User: The target is Minor tail protein: MQRIDNVDELNTLPQFSVVQFRGLELGESRRLVWQLDGAWFAPGSDDFMYGYQFPQEAYPARVLWRPDQEA

The starting minibinder is: SSDDDFDEELIIILEDLIQELLDQLDAAAATATTRRRPAKKSTGSSGGSRWTRRRRRMLEALQQILQRLRARLAA

Folding the sequences together gives this model.
């Protein structure tokens, strides 16, 4: 899985990519999975974040899925 | 390392998220059935709201991730 260490790397991901941020310090596993759909959305939420809004403690993130990834 | 433990925890998380999305889509469909039709005609409708499409896209992506994780652990 691709590792994302900062917002610059996060911003390279194509539309509809899904990432998982490191969640141990945040305490909620559900807010750790986000999809890029114009902005980053958590599942089931209409609230969104831009990449710069994720705190440093959320990194590294892992790319769970991206549309241009091949096996 | 503990990649297998991470994958197992992620599977549990994804199953819960997928169920929540399904519940939301089901609830929205039930509400639309019991509500009266909007008073205004909508022309050029492309089939569903942005709210519904975003949730379906998320659902489809999470299901693909879950399928890949399960296949990986079964191997």

Model: Every structure here is computed, and so is every verdict on binding; none is measured.

User: In binder helix 1, Leu21 rests on target Pro43. In helix 2, Arg54 meets target Phe41 and salt-bridges Asp46, while Arg68 grazes Trp65. On the predictions, would you keep Leu21Phe/Arg54Lys/Arg68Gln or drop it?

Model: Drop it; predicted binding suffers badly, and the mutant has no reliable docked structure. A bulkier ring or a shorter cation might fit poorly, but the cause can't be isolated.

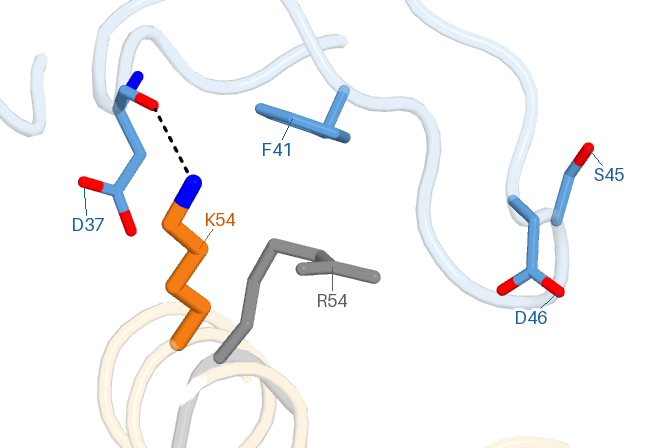
Arg54Lys near target Asp37, Phe41 and Asp46, with the old side chain gray, the new orange and the target blue. The close-ups each come from a single predicted structure, whose polar contacts are dashed; the text goes by what most predictions agree on, which may be fewer bonds.

User: In helix 2, Trp51 brushes target Asp46, Arg54 pairs with it, and Ala61 skims target Val18 and Gln35. Could Trp51Tyr/Arg54Tyr/Ala61Ile cost the binder some predicted grip?

Model: Yes, the modelled grip loosens. Tyr51 still brushes target Asp46, Ile61 reaches Trp65, and Tyr54 lies against Asp37 and Phe41. Losing the salt bridge may outweigh that packing. The starting design remains the baseline.

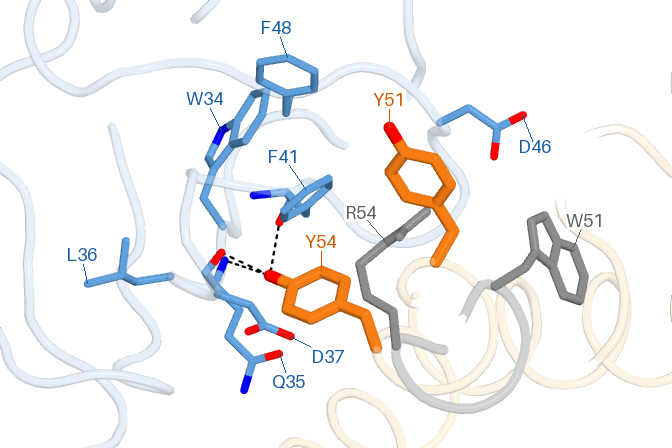
Arg54Tyr and Trp51Tyr beside target Asp37, Phe41 and Asp46.

User: In helix 1, Asp4 has no steady partner and Phe6 touches target Gln20 and Arg62. Met58, in helix 2, contacts target Gln35, Phe41 and Pro43. Evaluate the predicted effect of Asp4Arg/Phe6Tyr/Met58Phe.

Model: Predicted affinity increases, making this the baseline. Phe58 spreads over target Val18, Val33, Trp34, Gln35, Ala42 and Pro43, with a backbone hydrogen bond to Gln35. Tyr6 hydrogen-bonds to target Gln20; Arg4 stays free. The ring plausibly fills a largely nonpolar patch better, though credit can't be divided.

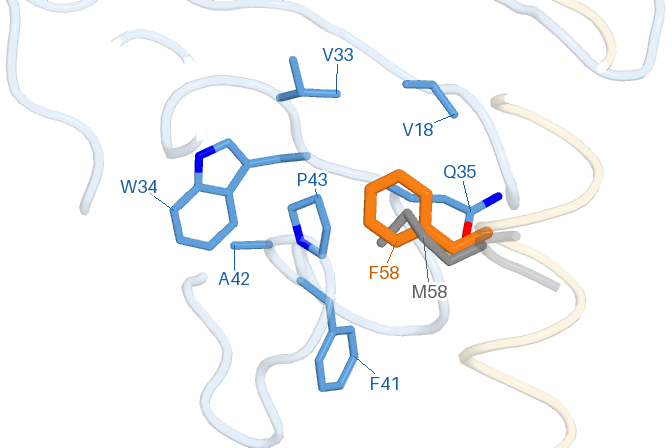
Met58Phe among target Val18, Val33, Trp34, Gln35 and Pro43.

User: Ile13, in helix 1, hardly reaches target Gln20 and Ser29. Arg55, in helix 2, bonds to the target's Gly44 backbone and Asp46. Up, down, or flat: predicted binding after Ile13Tyr/Arg55Ile?

Model: Down, so the baseline stands. Tyr13 finds target Val33 and the Leu32 backbone, but Ile55 merely leans on Gly44. Removing arginine's polar bonds beside an acidic loop probably hurts.

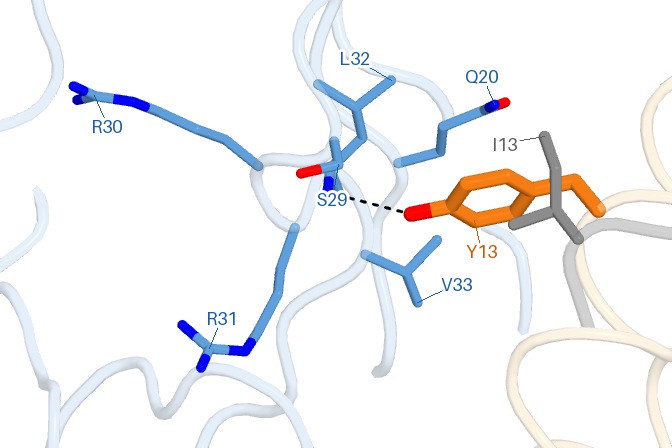
Ile13Tyr near target Ser29, Leu32 and Val33.

User: Binder Trp51 now hydrogen-bonds to target Asp46, and terminal Ala75 makes no lasting contact. Keep Trp51Tyr/Ala75Gln or drop it?

Model: Keep it as the baseline; predicted binding improves. Tyr51 only grazes target Asp46 and Gln75 has no partner, so contacts don't explain the gain. It does suggest Tyr51 wasn't the trouble when combined with Arg54Tyr and Ala61Ile.

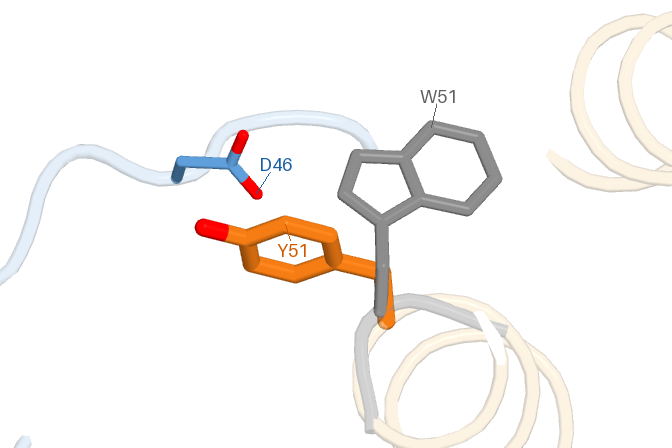
Trp51Tyr beside target Asp46.

User: Along helix 1, Ile13 touches target Ser29, and Leu17 covers Val33 and Pro43. Could Ile13Tyr/Leu17Glu weaken the modelled grip?

Model: No, the predicted grip stays about as before, and the baseline is unchanged. Tyr13 hydrogen-bonds to the target's Arg30 and Leu32 backbones, while Glu17 keeps Pro43 but loses Val33. Gains and losses may cancel.

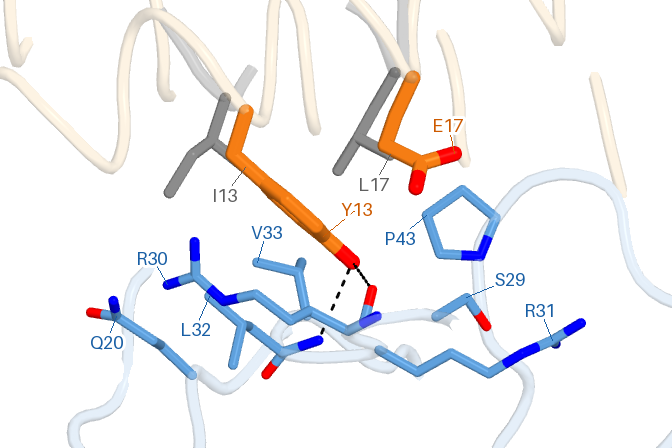
Ile13Tyr and Leu17Glu near target Arg30, Leu32, Val33 and Pro43.

User: Binder Arg4 is free, Tyr6 hydrogen-bonds to target Gln20 and Arg62, Arg55 pairs with target Asp46, and Arg68 skims target Gln69. Evaluate Arg4Glu/Tyr6Trp/Arg55Asn/Arg68Glu.

Model: Predicted affinity decreases, so it is dropped. Trp6 keeps the hydrogen bond to target Gln20 but not Arg62. Asn55 bonds to the target's Gly44 backbone without a salt bridge, and neither glutamate finds a partner. Shedding positive charge may be costly against this acidic target.

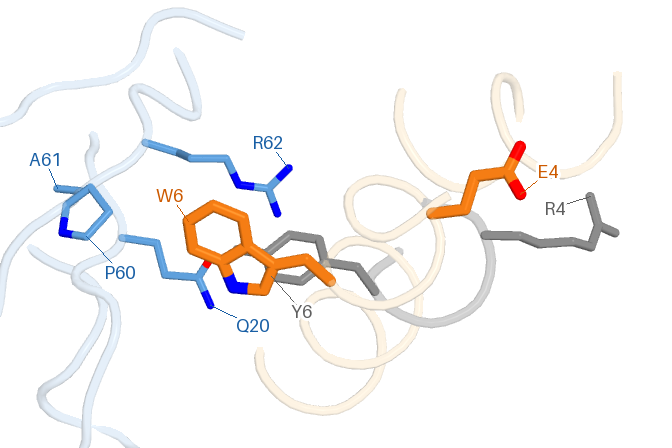
Tyr6Trp and Arg4Glu, with target Gln20 and Arg62.

User: In helix 1, Asp3 and Asp5 lack stable contacts, Leu10 touches target Leu64, and Leu17 sits on Val33 and Pro43. Up, down, or flat after Asp3Arg/Asp5Arg/Leu10Met/Leu17Glu?

Model: Up, by prediction, giving a new baseline. Flexible Met10 shifts to target Gln20 and Leu24, and Glu17 preserves leucine's contacts. The arginines touch nothing steadily, but might improve overall charge complementarity.

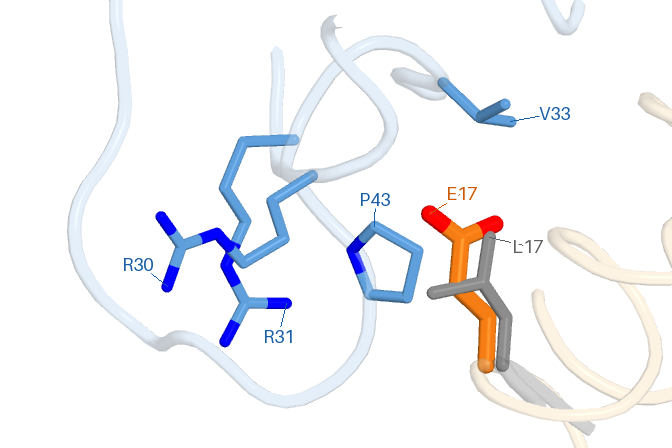
Leu17Glu near target Arg30, Val33 and Pro43.

User: Binder Glu20 grazes target Pro43 and Gly44, Tyr51 grazes Asp46, and binder Leu62 rests on Pro43. Keep Glu20Asp/Tyr51Arg/Leu62Phe or drop it?

Model: Drop it; predicted binding suffers greatly, although Arg51 salt-bridges target Asp46 and Phe62 adds Val33. Asp20 loses contact, and binder Gln24 releases target Gly44. Perhaps the helices sit less well against that loop.

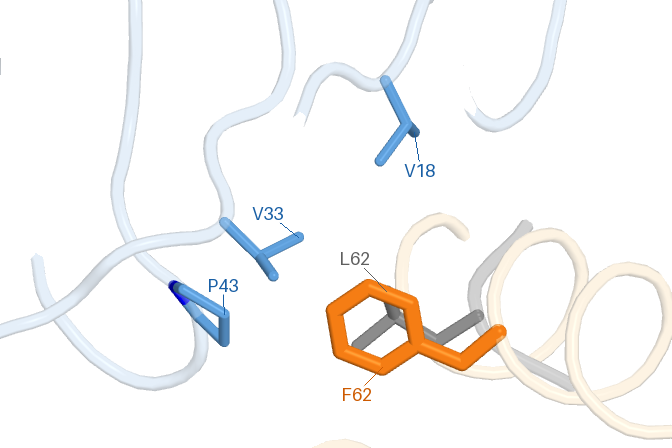
Leu62Phe near target Val18, Val33 and Pro43.

User: On helix 2, Tyr51 brushes target Asp46, Arg54 spans Asp37, Phe41 and Asp46, Ala61 meets Trp65, and Leu69 is free. Could Tyr51Phe/Arg54Glu/Ala61Ile/Leu69Ile cost predicted grip?

Model: Yes, the computed grip loosens sharply, with no trustworthy pose, so the baseline stays. Placing glutamate between two target aspartates likely causes repulsion, though the other mutations may contribute.

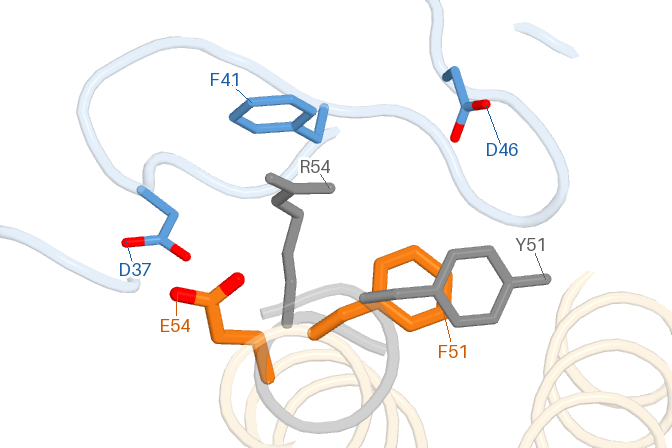
Arg54Glu and Tyr51Phe beside target Asp37, Phe41 and Asp46.

User: Asp7, in helix 1, has no consistent target partner. Evaluate Asp7Leu.

Model: Predicted affinity increases, and this becomes the baseline. Leu7 has no steady contact either, so the benefit looks indirect: leucine favors helices more than aspartate, and a negative charge disappears.

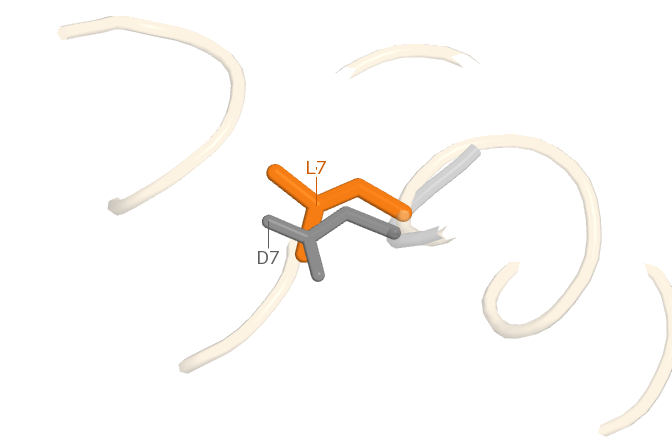
Asp7Leu, with no target residue close enough to draw.

User: Binder Arg54 bonds to target Asp46 and the Ser45 backbone, and Phe58 covers the patch around target Val18, Val33 and Trp34. Up, down, or flat after Arg54Gln/Phe58Met?

Model: Far down in the prediction, so it is discarded. Gln54 retains only target Phe41, and Met58 misses Val18, Val33 and Trp34. Weakening a charged anchor and a nonpolar one together probably explains it.

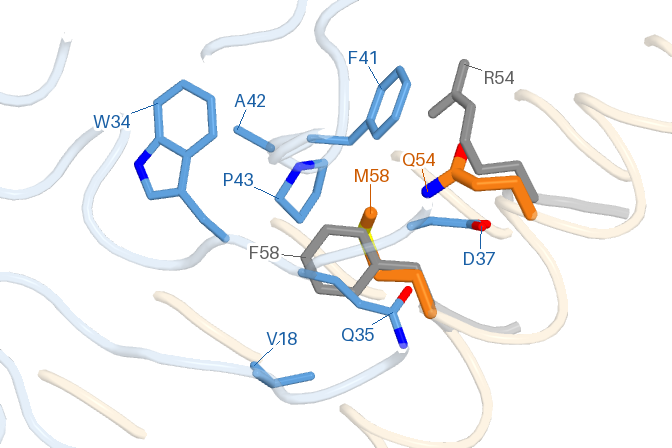
Phe58Met and Arg54Gln near target Val18, Trp34, Asp37 and Phe41.

User: Binder Glu17 lies against target Pro43, while Leu62 only skims Val18, Val33 and Pro43. Keep Glu17Trp/Leu62Phe or drop it?

Model: Drop it; predicted binding suffers. Both rings contact target Pro43, and Trp17 reaches Ser29 and Arg30, but binder Leu21 loses Pro43. That space may be too tight for extra aromatics.

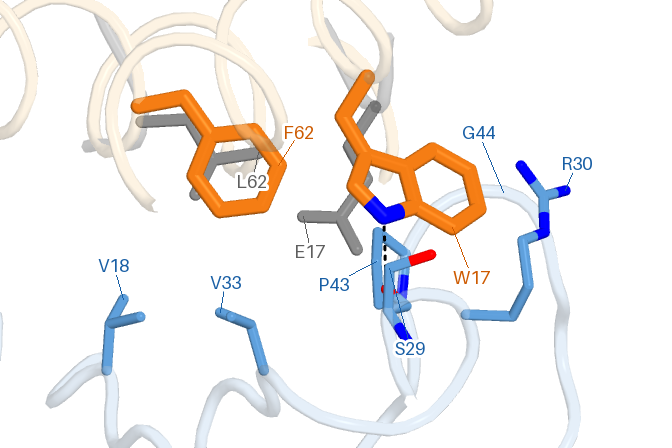
Glu17Trp and Leu62Phe around target Ser29, Arg30, Val33 and Pro43.

User: Binder Ile13 touches target Ser29, and Glu17 touches Pro43. Arg57, in helix 2, lies on target Phe16 and salt-bridges Asp37. Could Ile13Tyr/Glu17Ile/Arg57Ile weaken the modelled grip?

Model: Yes, the predicted grip loosens, and the baseline holds. Tyr13 makes backbone hydrogen bonds along the target's Ser29 to Leu32 stretch, and Ile17 keeps Pro43. Ile57 retains target Phe16 but can't pair with Asp37, a plausible cost. Binder Tyr6 and Met10 also lose target Leu24.

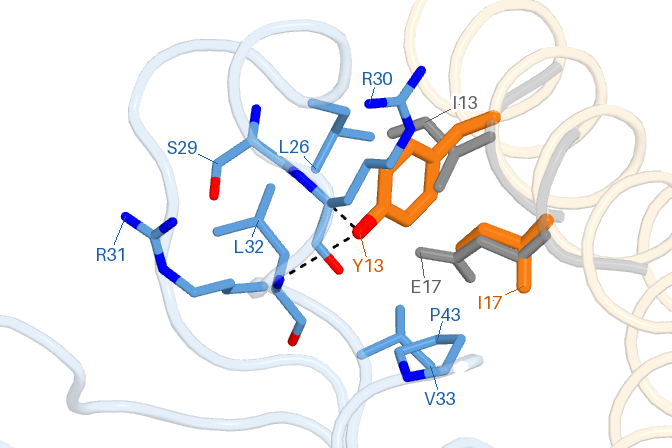
Ile13Tyr and Glu17Ile near target Ser29, Arg30, Leu32 and Pro43.

User: Binder Glu20 brushes target Pro43 and Gly44, and Tyr51 brushes Asp46, the salt-bridge partner of binder Arg54. Evaluate Glu20Gln/Tyr51Asp/Arg54Gly.

Model: Predicted affinity decreases steeply; the mutant is dropped. Gln20 changes little, Asp51 loses contact, and Gly54 scarcely reaches the target. Glycine removes the anchoring side chain and may destabilize the helix, while aspartate adds negative charge near an acidic loop.

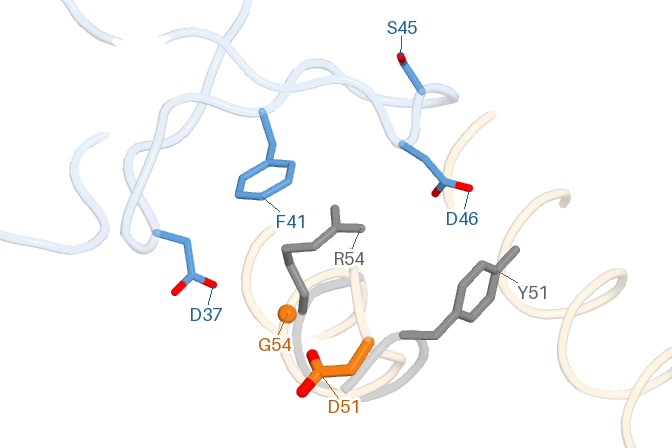
Arg54Gly and Tyr51Asp beside target Asp37, Phe41, Ser45 and Asp46.

User: Gln24, in helix 1, hydrogen-bonds to the target's Gly44 backbone, and Arg57 engages target Phe16 and Asp37. Up, down, or flat after Gln24Asn/Arg57Ser?

Model: Far down, as computed, with no dependable binding pose. Both replacements are shorter and may fall short of their partners; either could be responsible.

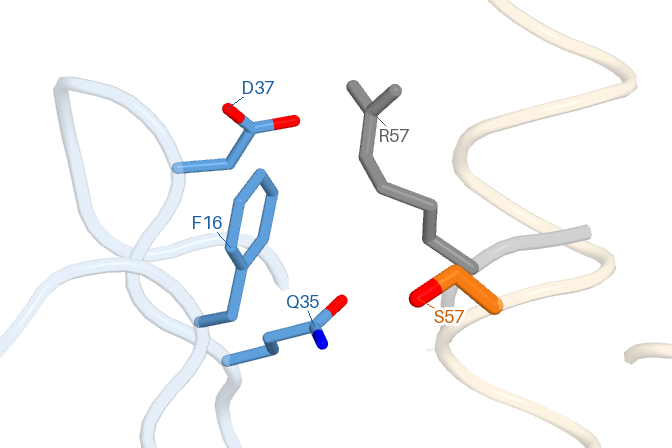
Arg57Ser near target Phe16, Gln35 and Asp37.

User: Which design comes out best?

Model: The baseline reached with Asp7Leu, predicted to bind far better than the start. It carries Asp3Arg/Asp4Arg/Asp5Arg/Phe6Tyr/Asp7Leu/Leu10Met/Leu17Glu/Trp51Tyr/Met58Phe/Ala75Gln: SSRRRYLEEMIIILEDEIQELLDQLDAAAATATTRRRPAKKSTGSSGGSRYTRRRRRFLEALQQILQRLRARLAQ

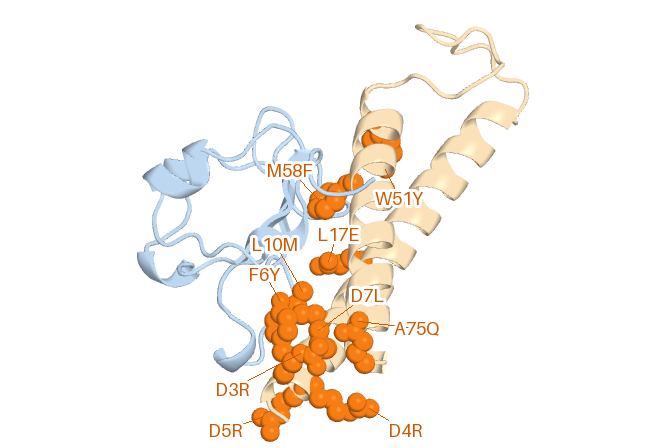
The final complex, target pale blue and binder pale orange, with mutated side chains as orange spheres.

User: What does this target want from a binder?

Model: The predictions favor a nonpolar center with positive charges alongside, though most mutations were only tested in combination. At the center, binder Phe58 covers target Val18, Val33, Trp34 and Pro43, and binder Ile65 packs against target Leu64 and Trp65. Arginines at binder positions 54, 55 and 57 pair with target Asp46 and Asp37; every mutant replacing one fared worse.

On helix 1, they favor Tyr6 and Met10 near target Gln20 and Leu24, Leu21 on Pro43, and a glutamine at 24 that reaches the Gly44 backbone. Fewer aspartates near the binder's N-terminus also appear helpful.

They argue against acidic residues near the target's aspartates and against extra aromatic bulk around its Pro43. Added contacts alone are a poor guide: binder Tyr13 and Phe62 made more, yet never appeared in an improved mutant.